Client: An arginine stands among charged and oily side chains on the helical face of my target, a DUF465 domain-containing protein from a Candidatus Bathyarchaeota archaeon.

Target: MSALMAGDKRVEREYRRLLKERDRLVDELRDLKKRYEKGEMDEETYQRNRYDLERRIVEVMDRITQLKFLLGAG

Starting nanobody, numbered sequentially like the target: QVQLQESGGGSVQPGGSLTLSCAASGYTGSVLAMGWFRQAPGKENEGVAAISSSGGSTTYADSVKGRFTISRDNAKDTVYLRMNSLKPEDTAIYYCASSFFFSLDSSEYSYWGQGTQVTVSS

A model of the two together, with the target as the first chain:
Amino acid sequence: MSALMAGDKRVEREYRRLLKERDRLVDELRDLKKRYEKGEMDEETYQRNRYDLERRIVEVMDRITQLKFLLGAG
Amino acid sequence: QVQLQESGGGSVQPGGSLTLSCAASGYTGSVLAMGWFRQAPGKENEGVAAISSSGGSTTYADSVKGRFTISRDNAKDTVYLRMNSLKPEDTAIYYCASSFFFSLDSSEYSYWGQGTQVTVSS
Repeated sequence: MSALMAGDKRVEREYRRLLKERDRLVDELRDLKKRYEKGEMDEETYQRNRYDLERRIVEVMDRITQLKFLLGAG
Repeated sequence: QVQLQESGGGSVQPGGSLTLSCAASGYTGSVLAMGWFRQAPGKENEGVAAISSSGGSTTYADSVKGRFTISRDNAKDTVYLRMNSLKPEDTAIYYCASSFFFSLDSSEYSYWGQGTQVTVSS
């Protein structure tokens, strides 16, 4: 297998890994909101953790877009 | 960078129709709920319609039910608001917004467009 084909498979595996990470982080964000609605944290803590999670999800989504472009040329 | 751009605004006579579009960039829209909000002169921002990330759930303000339809095309990362039977009270700047939570509550929305003007007058 050429180095180019091995690189393509590595990019594809990372793309799929990032999709799963995105979904995991979205689940974590939804769980955070449920805990806040149950009164398990104050609003300041909730908003800070929500902001951090949303930032991480956007970063993962940006990376997904970059890899999708590489895999399909668009 | 999440960016939203509205289009399709304009002036129409009462009873007319317009379709607004909201193009999203910098992320995949399939994980974000989207909403349309409006602000008329001298009034507070009002939730108009929202659609879940999958497009399987929609909700509307009572004032627009039966006249407005929200839809999405996740392949194009675009959300639409089809507005029929427009009335003068629908005159406002219309904003597209996105959130990880399906809601008509503007405080749940983190990312906002710049707005597009809709004017309904004879």

Consultant: All structures and binding outcomes here are computed, not measured. Each variant is compared with the best design so far, the incumbent.

Client: What does G26→E + E108→F do to the nanobody?

Consultant: It ranks lower, with no reliable pose. G26 in CDR1 only grazes the target's D62, but E108 in CDR3 forms salt bridges with the target's K33 and R50. Phenylalanine cannot, though either substitution could be responsible.

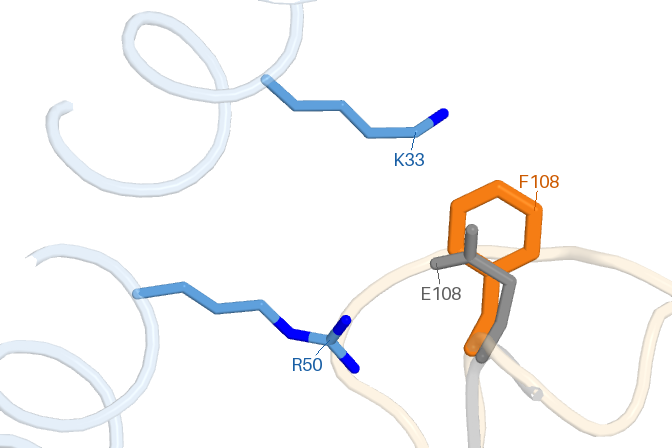
E108→F by the target's K33 and R50, with old side chains gray, new ones orange and target residues blue. Throughout, dashed lines are the polar contacts of just the one model drawn; the text goes by what most predictions agree on, which may be fewer bonds.

Client: And E108→Q alone?

Consultant: That is predicted to diminish binding, and placement becomes uncertain. Glutamine keeps glutamate's shape without its charge, suggesting that the target's K33 and R50 want an acid nearby.

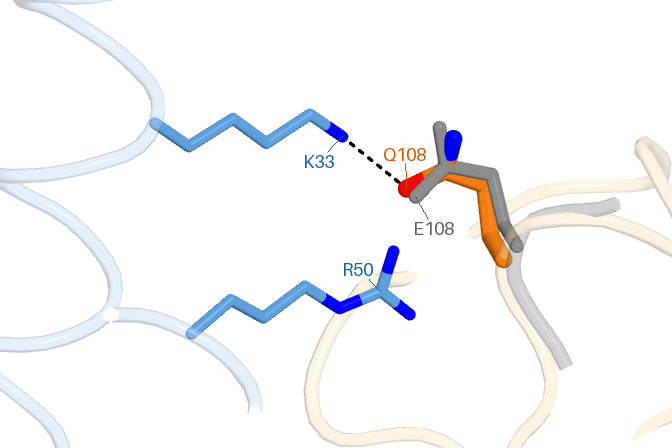
E108→Q beside the target's K33 and R50.

Client: S99→A + S110→D, in CDR3?

Consultant: It ranks far lower. S99 brushes the target's R50, while S110 hydrogen-bonds to its E54. Aspartate might repel that glutamate, but there is no dependable pose to show it.

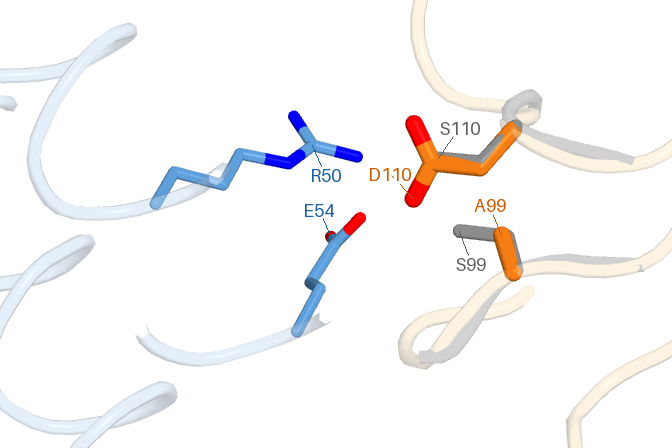
S99→A + S110→D overlaid on the incumbent's pose, near the target's R50 and E54.

Client: S30→A + F100→Y?

Consultant: The pair is predicted to be strongly deleterious. S30 in CDR1 skims the target's R22, and F100 in CDR3 rests against its V26, L29, E54 and I57. One hydroxyl goes and another arrives; without a credible pose, the cause stays open.

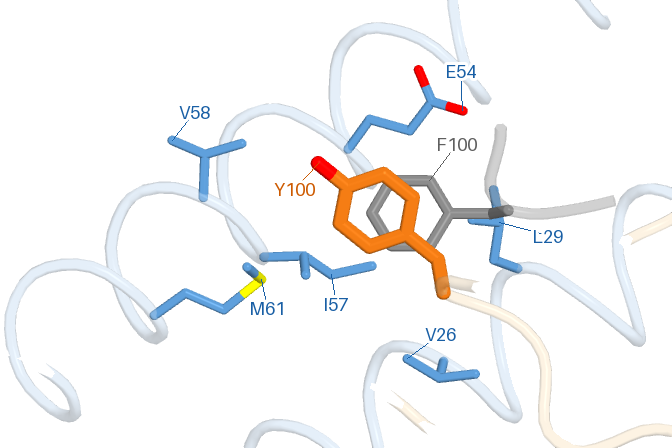
F100→Y amid the target's V26, L29, E54, I57 and M61.

Client: S110→H + Y111→S?

Consultant: This ranks lower, with no settled pose. Histidine may be too bulky to reproduce serine's hydrogen bond to the target's E54. Losing the Y111 ring, which grazes the target's E54 and V58, could also matter.

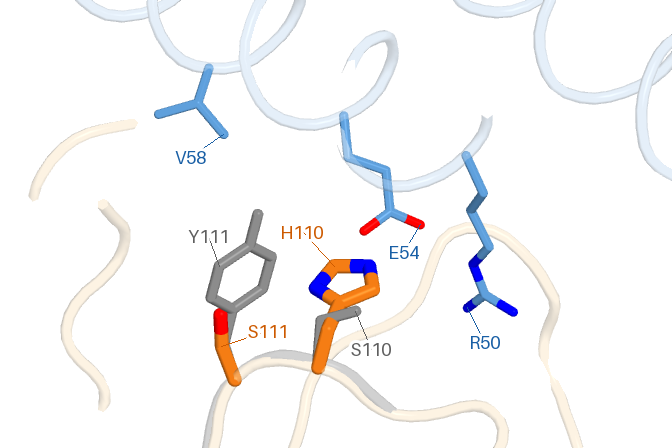
S110→H + Y111→S overlaid on the incumbent's pose, by the target's R50, E54 and V58.

Client: G26→S + Y27→F, in CDR1?

Consultant: Predicted to boost binding, this becomes the incumbent. Position 26 shifts its light contact from the target's D62 to T65. Y27 packs against the target's M61, whereas F27 merely brushes M61 and T65. The binder's V31 gains packing on the target's V26, which may help; the substituted residues' own contacts explain little.

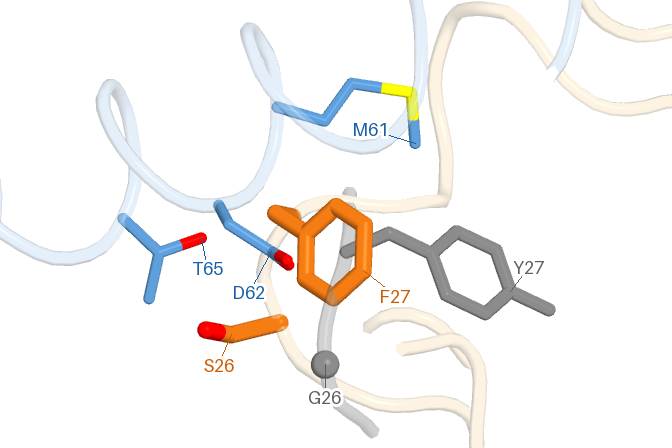
G26→S + Y27→F near the target's M61, D62 and T65.

Client: F100→W + S110→V?

Consultant: It ranks much lower, and no trustworthy pose emerges. F100 now lies against the target's L29, E54, I57 and M61, where tryptophan may be too large. Valine also removes the hydroxyl from S110, currently in faint contact with E54.

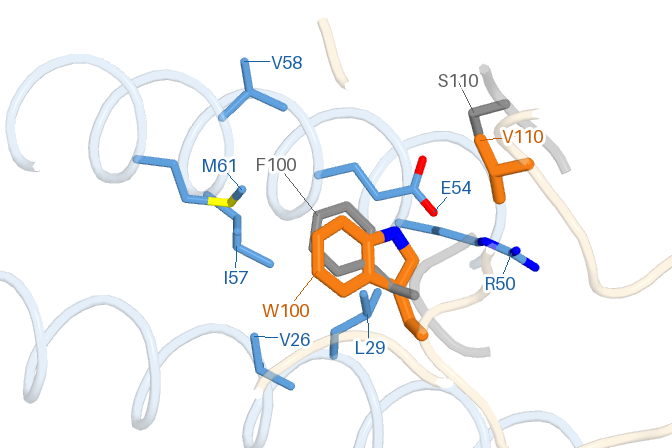
F100→W + S110→V with the target's L29, R50, E54, I57 and M61.

Client: E108→D?

Consultant: This is predicted to be beneficial and is carried forward. Aspartate keeps the salt bridge to the target's K33 and the backbone hydrogen bond to R50, but gives up the R50 salt bridge. The binder's S107 backbone and S110 gain hydrogen bonds to R50, so the shorter acid may let the loop settle around that arginine.

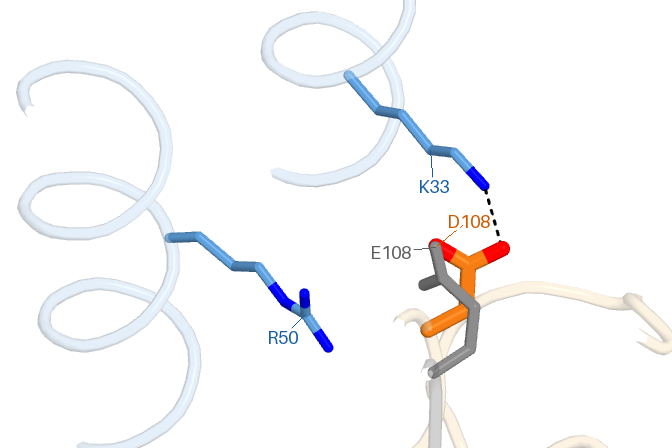
E108→D beside the target's K33 and R50.

Client: F101→I + Y111→K, in CDR3?

Consultant: That ranks far lower, lacking a reliable pose. F101 packs against the target's L29, R30, K33 and R50, whose long side chains may suit a flat ring better than branched isoleucine. Lysine's added charge, where Y111 grazes the target's E54 and V58, is another possible cause.

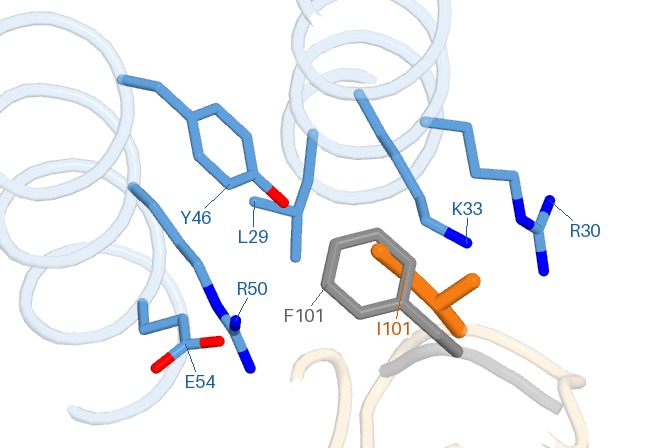
F101→I among the target's L29, R30, K33, Y46 and R50.

Client: F27→W?

Consultant: It is predicted to be roughly neutral, so F27 stays. Tryptophan keeps the packing on the target's M61, adds V58 and hydrogen-bonds to D62. However, the binder's S30 loses its hydrogen bond to the target's R22, and F100 its packing on V26 and M61. Gains and losses seem to cancel.

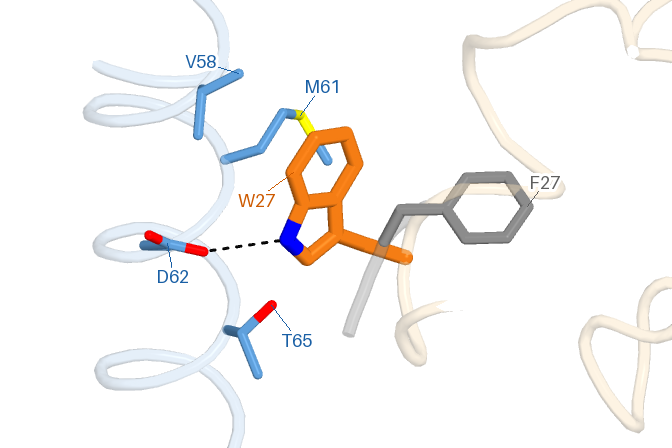
F27→W by the target's V58, M61, D62 and T65.

Client: S30→D + F100→Y?

Consultant: This ranks higher and takes over as incumbent. Where serine hydrogen-bonds to the target's R22, aspartate packs against it and forms a salt bridge. Tyrosine retains phenylalanine's packing on the target's V26, L29, E54 and I57 and its backbone hydrogen bond to R30, but loses M61; F101 also stops packing on R50. Since F100→Y fares badly alongside S30→A, the salt bridge is a plausible source of the gain, though the backgrounds differ and neither substitution is isolated.

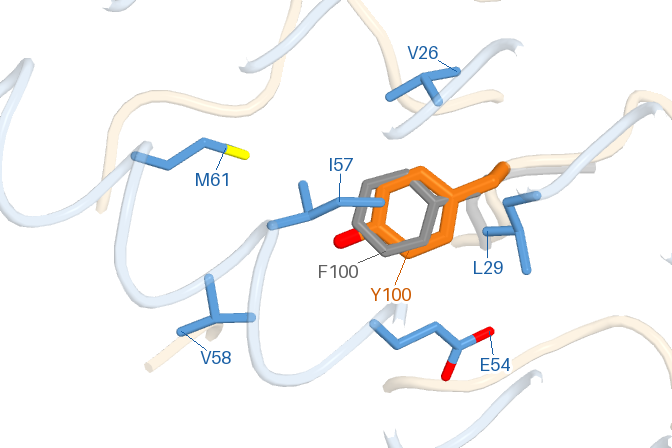
F100→Y with the target's V26, L29, E54, I57 and M61.

Client: D108→S?

Consultant: Predicted binding diminishes sharply, and the pose becomes unreliable. Serine cannot replace the salt bridge to the target's K33. As with glutamine, the missing charge is the likely reason.

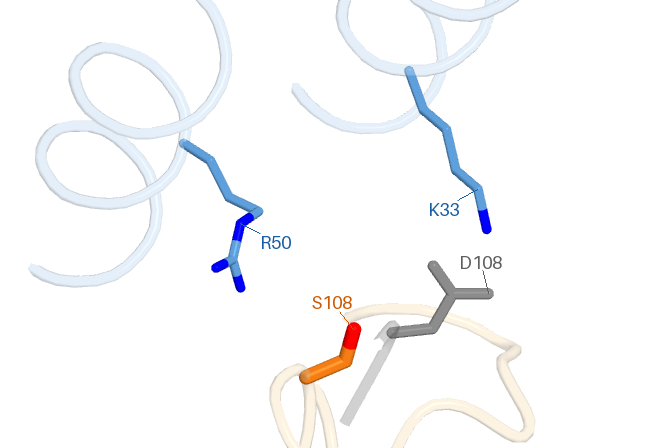
D108→S beside the target's K33 and R50.

Client: Y109→L, in CDR3?

Consultant: It ranks far lower, with no convincing pose. Y109 only grazes the target's R50, so direct contacts do not explain this. Its ring may support the loop's shape.

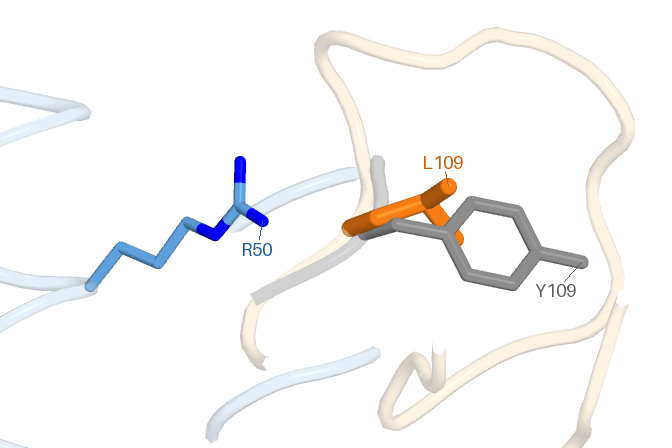
Y109→L overlaid on the incumbent's pose, near the target's R50.

Client: T28→S + Y100→H?

Consultant: Together they are predicted to be highly deleterious, leaving placement uncertain. T28 in CDR1 has no lasting target contact, so suspicion falls on histidine, smaller and more polar than the tyrosine covering the target's V26, L29 and I57. An indirect effect of T28→S remains possible.

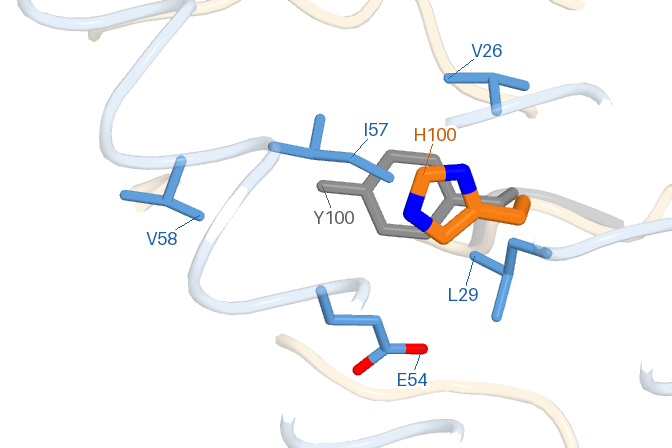
Y100→H overlaid on the incumbent's pose, by the target's V26, L29, E54 and I57.

Client: Y100→E + Y109→W?

Consultant: This ranks much lower, without a dependable pose. Glutamate would put negative charge on that oily patch, beside the target's E54. Tryptophan may separately disturb the loop where Y109 brushes the target's R50.

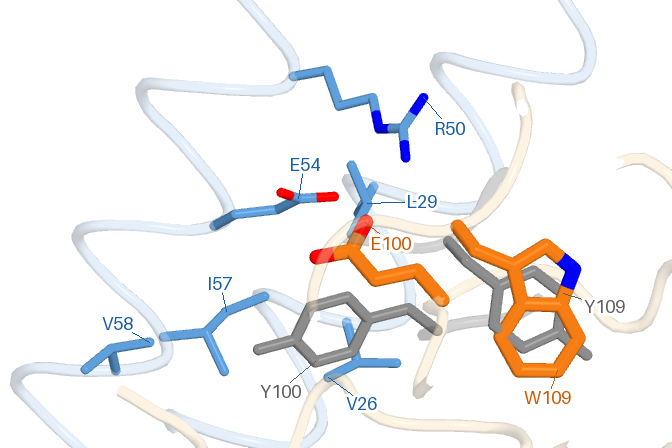
Y100→E + Y109→W overlaid on the incumbent's pose, with the target's V26, L29, R50, E54 and I57.

Client: F101→M + S110→R?

Consultant: It is predicted to diminish binding greatly, and no firm pose results. Methionine removes the ring lying against the target's L29, R30 and K33. Arginine replaces a small residue hydrogen-bonded to the target's R50 and E54, and could crowd or repel R50. Either may be responsible.

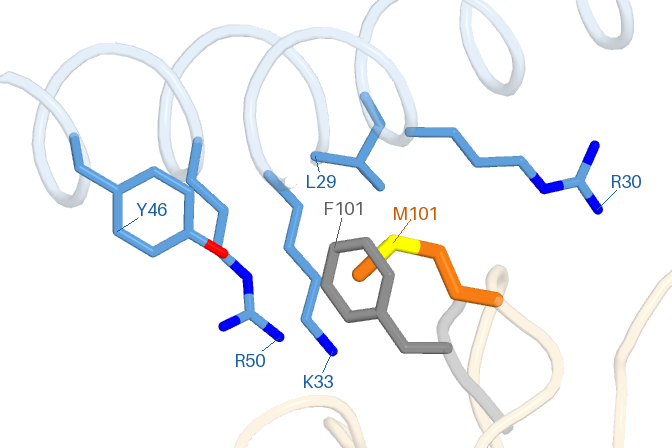
F101→M among the target's L29, R30, K33, Y46 and R50.

Client: Which design ranks highest overall?

Consultant: The one carrying G26→S + Y27→F + S30→D + F100→Y + E108→D. It ranks far above the start, with moderate confidence in its predicted interface.

Its sequence: QVQLQESGGGSVQPGGSLTLSCAASSFTGDVLAMGWFRQAPGKENEGVAAISSSGGSTTYADSVKGRFTISRDNAKDTVYLRMNSLKPEDTAIYYCASSYFFSLDSSDYSYWGQGTQVTVSS

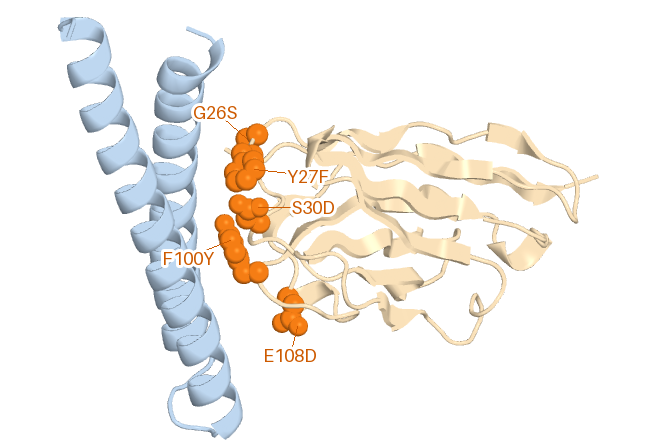
The final complex, target pale blue and binder pale orange, with side chains that differ from the start as orange spheres.

Client: What does this target want from a binder?

Consultant: The predictions favor an aromatic core flanked by acids. Binder position 100 suits phenylalanine or tyrosine over the target's V26, L29 and I57, with F101 against L29, R30 and K33. Position 108 wants an acid facing the target's K33, preferably aspartate. The best design also pairs D30 with the target's R22, packs V31 on R22 and V26, and uses a small serine at 110 to hydrogen-bond to R50 and E54.

The predictions argue against neutralizing 108 or swapping Y109 for leucine, and extra bulk at 27 brings no net gain. Replacing F101 or S110, or putting tryptophan, histidine or glutamate at 100, also looks unfavorable, although that evidence comes only from paired substitutions.